Client: The target is an archaeal Lsm family RNA-binding protein.

Target sequence: MSGVASSSFFRDLTALVGKKVKVNLEGGRAYTGRLKSYETGTLSLCLTDAEDERGNTYSRVFIRGDKIVDFFQLEEGMNLRELYMEISRVFPHGDVEFLEDNNVILVLKKVKVTEKGVEGEGPIARRVKEIYDRFMAEKGAATS

Starting binder: SPPISPEEYERQRKAAHALFMEFNDAAIKFKRGELSKEEFEAVYEELKKRLRGVGPNMLQYVIWMDEEYEWYVKQRQ

Folding the sequences together gives this model.
């Protein structure tokens, strides 16, 4: 019972594993990256695919808990799951792949869709782009 | 289109998809100049014939292949 209240912090922290975070350190240093893991005793963090405040990149960085001022989850770009469902209404079920870890949709293994747009050429790519553009227009109109 | 079981539909879809990927490989070679227009047309006609043989529920793949073929040919003109 009482352990539930004290463990809720670490349950919330565990929910950040795999998410993009920004970590602010003493002295104005900062990192952004994906939270890979943490140490409960010190709140030390491991980030992957990290970038510091000067734009230097690191495949992995370990940050001592006692040097952290704060850290927080970043808003990531648009989650493409709803777009994936819209594309799947037009193309056969097995021909549309949503690679959630990379936030990428592949159509017929030749047309690539990201939050940045549609990559590919030809009539199939054009159809995917029409769906993408319509989806983006509707999403922009619904945001207030 | 005639009704078929979900299992049979998926089998046909996989077969149609594989044929479409063979076409796509040929189209890429044609774009690179590794196939002549005559060679590409021969591959396209053979794959279309095989694709039509998969079943009437897969007609959309035939339509896509025809549209992509026309596009690729026009791009090299």
């Amino acid at each position: 019972m009482s352990g539930v209240a004290s463990s809720s912090f670490f349950r919330d922290l565990t929910a950040l594993v795999g998410k993009k975070v920004k970590v602010n350190l003493e002295g104005g240093r900062a990192y952004t990256g994906r939270l890979k893991s943490y140490e409960t005793g010190t709140l030390s963090l491991c980030l992957t695919d990290a970038e510091d405040e000067r734009g230097n990149t690191y495949s992995r960085v370990f940050i001592r808990g006692d040097k952290i001022v704060d850290f927080f989850q970043l808003e990531e770009g648009m989650n493409l799951r709803e777009l994936y469902m819209e594309i799947s209404r037009v193309f056969p079920h097995g021909d549309v792949e949503f690679l959630e870890d990379n936030n990428v949709i592949l159509v017929l293994k030749k047309v690539k869709v990201t939050e940045k747009g549609v990559e590919g050429e030809g009539p199939i790519a054009r159809r995917v782009k029409e769906i993408y553009d319509r989806f983006m227009a509707e999403k922009g109109a619904a945001t207030s | 289109s005639p009704p078929i079981s979900p299992e049979e539909y998926e089998r046909q879809r996989k077969a149609a998809h594989a044929l479409f990927m063979e076409f796509n490989d040929a189209a890429i070679k044609f774009k690179r100049g590794e196939l002549s227009k005559e060679e590409f047309e021969a591959v396209y006609e053979e794959l279309k014939k095989r694709l039509r043989g998969v079943g009437p529920n897969m007609l959309q793949y035939v339509i896509w292949m025809d549209e992509e073929y026309e596009w690729y040919v026009k791009q090299r003109q």

Consultant: All structures here are computed, and every effect on binding is a prediction drawn from them, with no experimental test.

Client: What does p.His17Ser do in the binder's first helix?

Consultant: It is expected to help, and this mutant becomes the current lead. His17 rests against the target's Lys109, whereas the small serine only grazes the target's Asp95. The binder's Met21 takes up the Lys109 contact and its Lys31 settles against target Glu121, although its Asn24 loses a hydrogen bond to target Lys110. A smaller side chain may let the helix seat more comfortably.

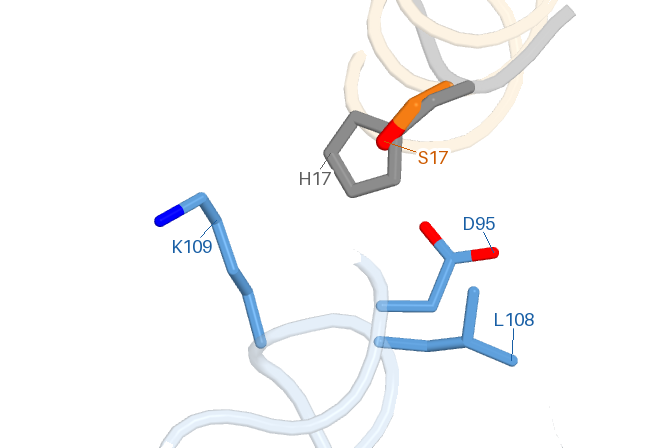
The p.His17Ser site, with the old side chain in gray, the new one in orange, and target Asp95, Leu108 and Lys109 in blue. In every panel, a dashed line is a polar contact in that particular model; the discussion ignores those that don't recur across predictions.

Client: What about p.Glu10Phe + p.Arg13Gln + p.Lys31His, along the same helix?

Consultant: The combination is predicted to be severely damaging, and the mutant cannot be placed reliably on the target. In the current lead, Arg13 forms a salt bridge with target Asp95 and Lys31 with target Glu121, while Glu10 has no lasting contact. Losing those charge pairs is a plausible cause, but no single replacement can be blamed.

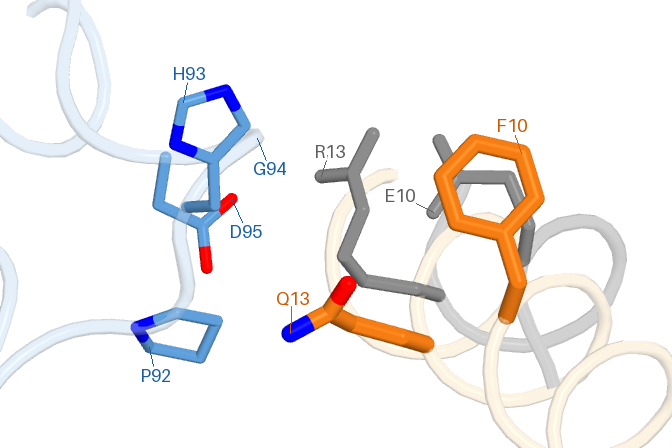
The replacements p.Arg13Gln and p.Glu10Phe, with target Pro92, His93, Gly94 and Asp95.

Client: How does p.Met21Ile + p.Phe40Leu + p.Leu59Gln fare?

Consultant: It outperforms the current lead in silico, so all three replacements carry forward. Met21 lies against the target's Leu108 and Lys109; the branched, still hydrophobic isoleucine keeps the Lys109 contact, and binder Asn24 regains its hydrogen bond to target Lys110. Positions 40 and 59, in the second and third helices, have no stable target contact before or after. The credit belongs to the set.

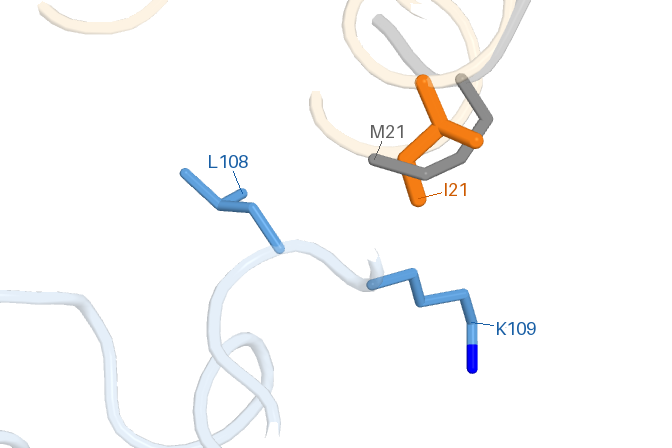
The p.Met21Ile site beside target Leu108 and Lys109.

Client: And p.Phe20Val + p.Asn24His + p.Tyr61Lys?

Consultant: The modelled interaction gets much weaker. Phe20 nestles against the target's hydrophobic Leu108 and Ile124, which valine scarcely reaches. His24 touches target Lys110 without asparagine's hydrogen bond. In the third helix, Lys61 trades tyrosine's packing and hydrogen bond with target Asp95 for a salt bridge. Binder Arg13 gains contacts, but binder Trp64 leaves target Pro92. Lost aromatic packing may outweigh the new polar interactions.

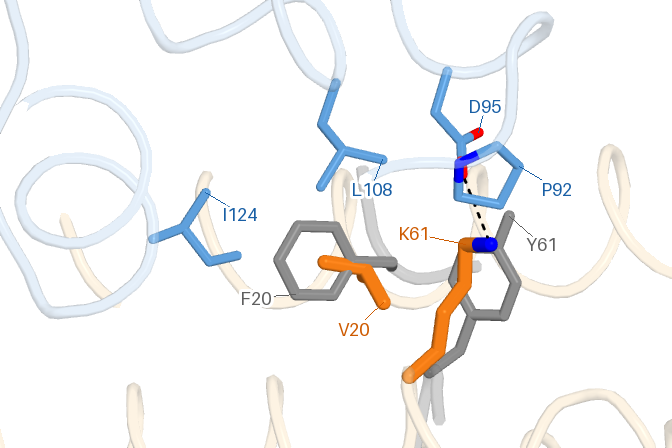
The replacements p.Tyr61Lys and p.Phe20Val, with target Pro92, Asp95, Leu108 and Ile124.

Client: What happens with p.Arg13Val?

Consultant: That is expected to hurt. Arginine lies along the target's Pro92 and Gly94 and pairs its charge with Asp95. Valine still touches Pro92, but is short and neutral, so the Gly94 contact and the salt bridge disappear, which probably accounts for the setback.

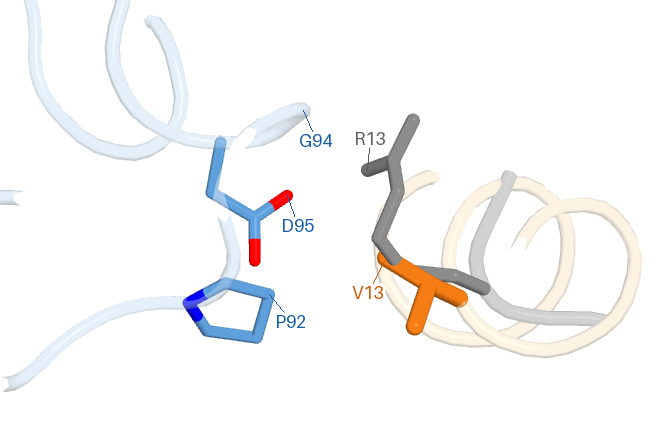
The p.Arg13Val site with target Pro92, Gly94 and Asp95.

Client: And p.Lys37Leu, in the second helix?

Consultant: It is predicted to be tolerated, with essentially no change, and is not kept. Neither lysine nor leucine holds a contact with the target, so exchanging charge for hydrophobicity here seems to matter little to the interface.

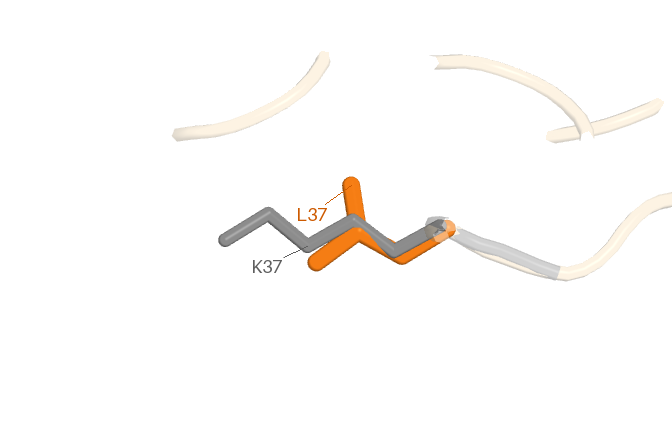
The p.Lys37Leu site, with no target residue near enough to draw.

Client: What is the prediction for p.Ser17Asp?

Consultant: This mutant underperforms badly in silico, with no dependable bound arrangement. In the current lead, Ser17 hydrogen-bonds to the target's Asp95. Aspartate would replace that hydroxyl donor with a negative charge facing another negative charge, so repulsion is a reasonable inference.

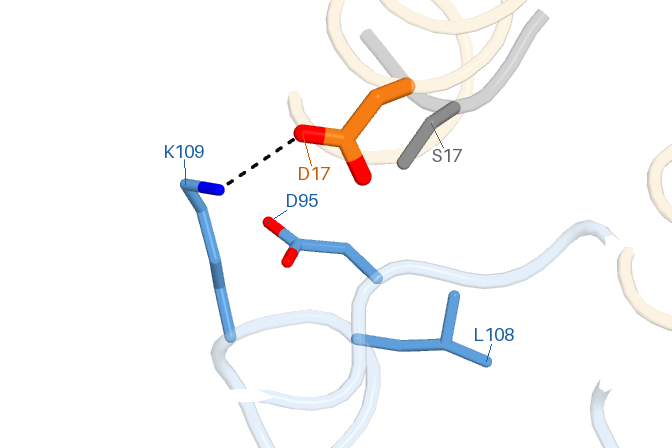
The p.Ser17Asp site with target Asp95, Leu108 and Lys109.

Client: How about p.Asn24Glu + p.Tyr61Met + p.Glu68Asp?

Consultant: Together they are expected to hurt greatly, and the binder shifts on the target. Position 24 leaves target Lys110 for Ile124, and Met61 loses tyrosine's hold on target Asp95. Glu68, in the third helix, pairs with target Lys110, lies against Pro123 and Ile124, and hydrogen-bonds to the Ile124 backbone; the shorter aspartate keeps Pro123 and pairs with target Arg127 instead. Binder Trp64 also slips off target Leu108 and Ile124. The new charge pairs, including binder Asp25 with target Lys110, apparently cannot repay these losses.

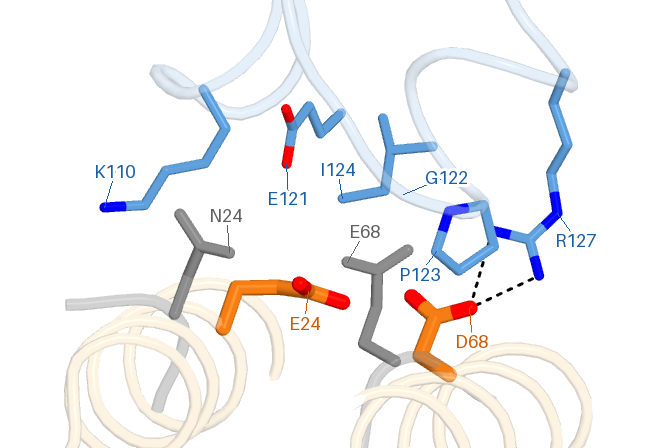
The replacements p.Glu68Asp and p.Asn24Glu, with target residues including Lys110, Pro123, Ile124 and Arg127.

Client: What comes of p.Ser17Tyr + p.Lys31Tyr + p.Glu68Trp?

Consultant: Heavy damage is predicted, and no trustworthy complex emerges. Bulky aromatics replace the serine that bonds to target Asp95, the lysine paired with target Glu121, and the glutamate that reaches the backbone of target Ile124. Crowding and lost polar contacts could both contribute, though their shares cannot be separated.

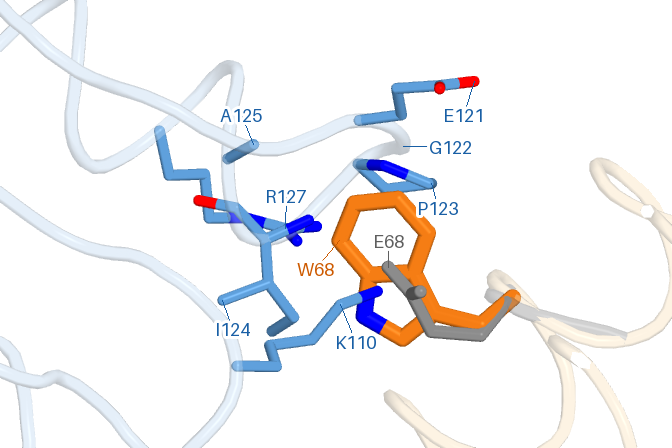
The p.Glu68Trp site, with the mutant laid onto the earlier design's pose, among target residues including Lys110, Pro123 and Ile124.

Client: What does p.Arg13Lys do?

Consultant: It makes the modelled interaction far weaker, leaving the binder's placement uncertain. Lysine keeps the positive charge but lacks arginine's broad, flat guanidinium group, which may be what suits target Asp95 and its neighbours Pro92 and Gly94. Charge alone appears insufficient. The contacts do not explain why lysine fares worse than valine.

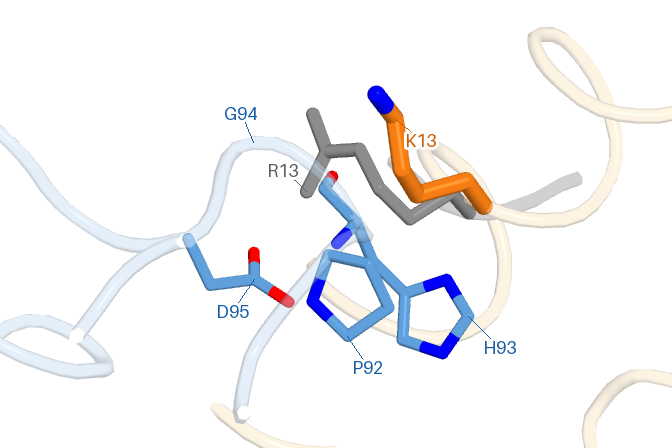
The p.Arg13Lys site with target Pro92, His93, Gly94 and Asp95.

Client: And p.Asn24Leu?

Consultant: This replacement is predicted to be advantageous and joins the current lead. Leucine gives up asparagine's hydrogen bond to target Lys110 but still lies against that residue, whose salt bridge switches from binder Glu68 to binder Asp25. Lysine has a long hydrocarbon stem, so a nonpolar neighbour may suit it while a nearby acid satisfies its charged tip.

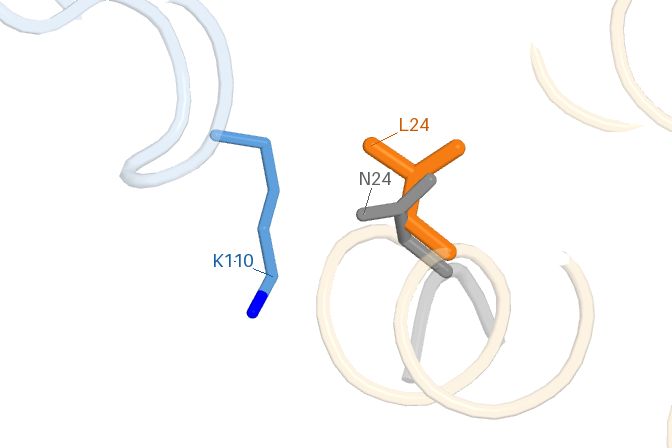
The p.Asn24Leu site beside target Lys110.

Client: How does p.Glu41Arg + p.Trp64Phe + p.Trp71Tyr compare?

Consultant: It underperforms by a wide margin in silico. Trp64, in the third helix, sits among the target's Phe91, Pro92, Leu108 and Ile124. Phenylalanine loses Pro92, which binder Tyr61 picks up. Tyr71 retains tryptophan's contacts with target Glu121, Gly122 and Pro123, and position 41 stays out of steady contact. Smaller rings may cover the surface less fully, but these modest contact changes do not explain so large a drop.

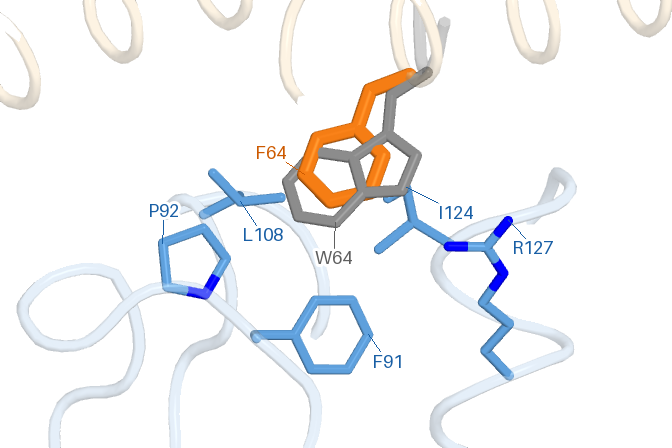
The p.Trp64Phe site with target Phe91, Pro92, Leu108, Ile124 and Arg127.

Client: What about p.Trp64Leu alone?

Consultant: The modelled interaction gets weaker. Leucine loses tryptophan's contacts across the target's hydrophobic patch and merely brushes target Arg127. Being nonpolar seems insufficient here; spanning the patch probably takes a broad ring system.

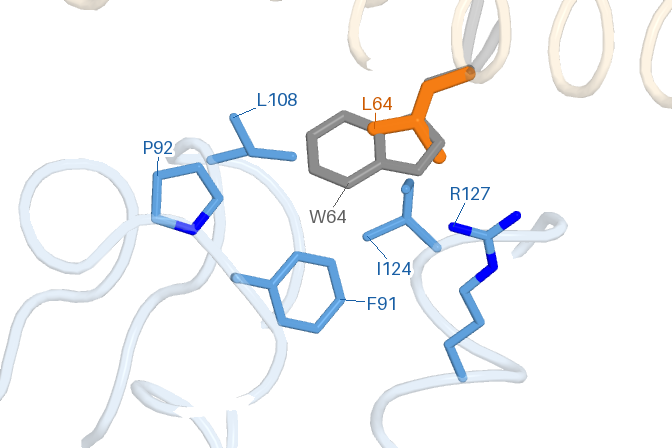
The p.Trp64Leu site with target Phe91, Pro92, Leu108, Ile124 and Arg127.

Client: And p.Gln60Met, one helical turn away?

Consultant: It is expected to make no real difference, so the current lead keeps glutamine. Gln60 has no persistent target contact, while methionine reaches target Pro92. Binder Trp64 loses that same proline, so gain and loss may cancel.

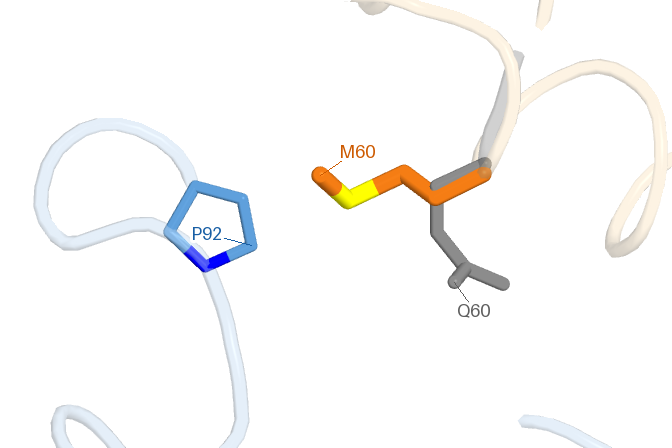
The p.Gln60Met site beside target Pro92.

Client: What follows from p.Arg13Lys + p.Ile21Leu + p.Tyr72Phe?

Consultant: The set is predicted to be highly damaging, with no credible placement on the target. In the current lead, Arg13 pairs with target Asp95, Ile21 touches target Leu108 and Lys109, and Tyr72 leans on target Glu121. All three replacements look conservative, but p.Arg13Lys causes a similar drop alone and could suffice here. That leaves the other two unjudged.

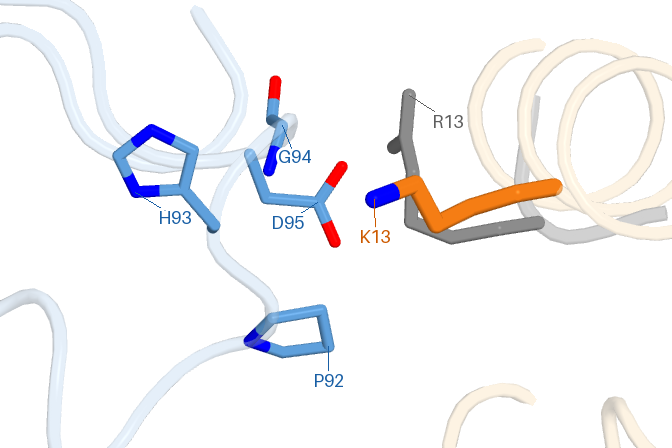
The p.Arg13Lys replacement in this mutant, with target Pro92, His93, Gly94 and Asp95.

Client: How about p.Ile21Ala + p.Leu24Asn + p.Glu70Ala?

Consultant: This mutant underperforms in silico. Ala21 loses isoleucine's contacts with target Leu108 and Lys109. Asn24 still touches target Lys110, whose salt bridge returns from binder Asp25 to Glu68, and binder Arg13 leaves target Pro92. Position 70 has no lasting contact either way. Reduced nonpolar packing along the first helix is a likely cause, consistent with leucine's earlier advantage over asparagine.

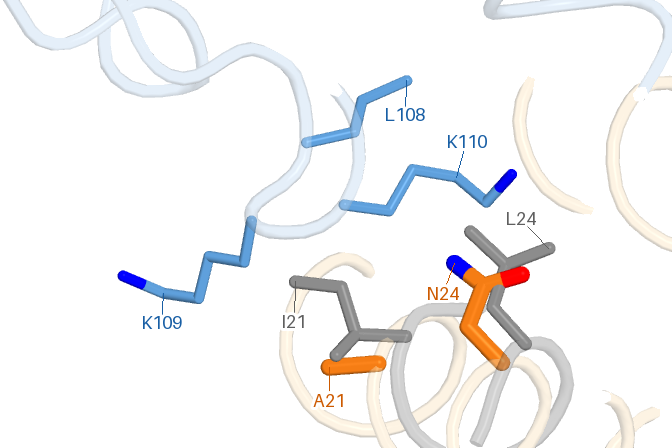
The replacements p.Ile21Ala and p.Leu24Asn, with target Leu108, Lys109 and Lys110.

Client: What of p.Ala15Ile + p.Lys49Ala + p.Ile63Thr?

Consultant: The modelled interaction stays about the same, and none is carried forward. These positions, one in each helix, make no sustained target contact before or after. Binder Trp64 loses its touch on target Pro92, suggesting that this particular contact is dispensable.

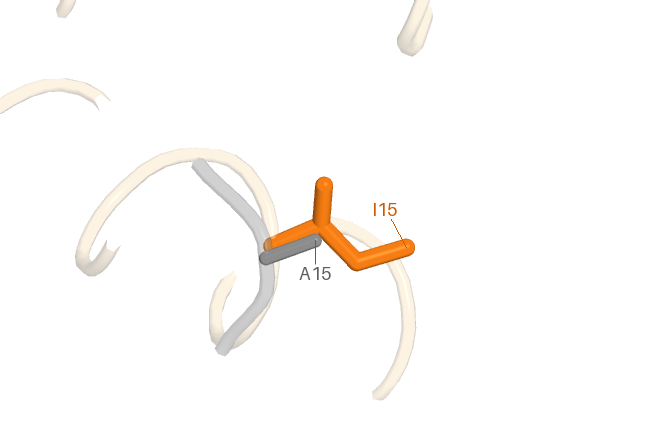
The p.Ala15Ile site, with no target residue close enough to show.

Client: And p.Leu24Lys?

Consultant: Lysine is predicted to be tolerated without a clear gain, so leucine stays. It too rests against target Lys110, despite the like charge, and adds a hydrogen bond to the backbone of target Glu121. Binder Tyr72 also gains a hydrogen bond to Glu121, while binder Arg13 leaves target Pro92. The new lysine's hydrocarbon stem may stand in for leucine.

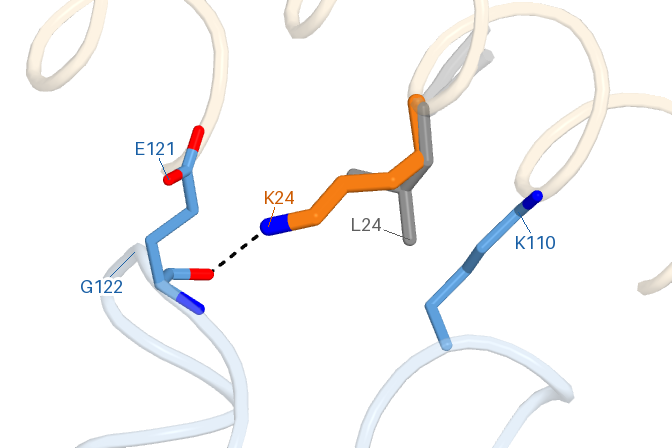
The p.Leu24Lys site with target Lys110, Glu121 and Gly122.

Client: Which design is best overall?

Consultant: The one carrying p.His17Ser + p.Met21Ile + p.Asn24Leu + p.Phe40Leu + p.Leu59Gln. It far outperforms the starting binder in silico, and its interface is predicted with confidence.

Its sequence is: SPPISPEEYERQRKAASALFIEFLDAAIKFKRGELSKEELEAVYEELKKRLRGVGPNMQQYVIWMDEEYEWYVKQRQ

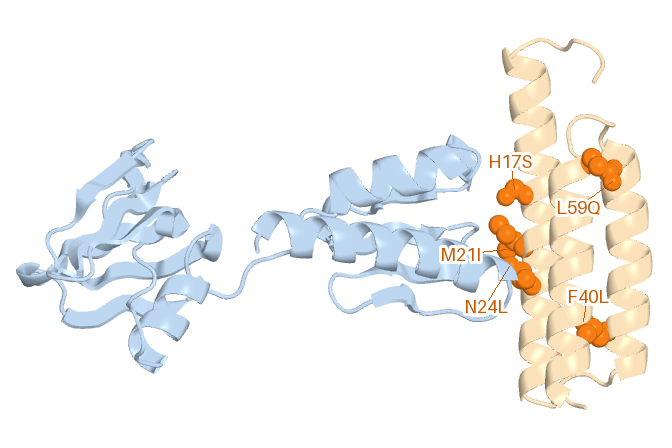
The whole final complex, with the target pale blue, the binder pale orange, and side chains that differ from the start as orange spheres.

Client: So what does this target want from a binder?

Consultant: The predictions favor a hydrophobic centre built from the binder's first and third helices. Trp64 spans the target's Phe91, Pro92, Leu108 and Ile124, with Phe20 and Ile21 packing alongside. Position 24 does best with a hydrocarbon stretch, from leucine or lysine, against target Lys110. Around target Asp95, they favor arginine specifically at 13 and a small, neutral hydrogen-bond donor at 17.

The best model also keeps Tyr61 on target Asp95, Glu68 at the backbone of target Ile124, Trp71 over target Glu121 to Pro123, and Lys31 paired with target Glu121. Support for these, as for Phe20 and Ile21, comes only from combined replacements. Binder Asp25 and Glu67 pair with target Lys110 and Arg127 respectively, though neither is varied.

The predictions argue against lysine or valine at 13, an acid at 17 and a smaller side chain at 64, and against assuming that a conservative replacement is harmless. Changes at binder positions without target contacts, such as 15, 37, 49 and 63, appear tolerated but offer no expected gain.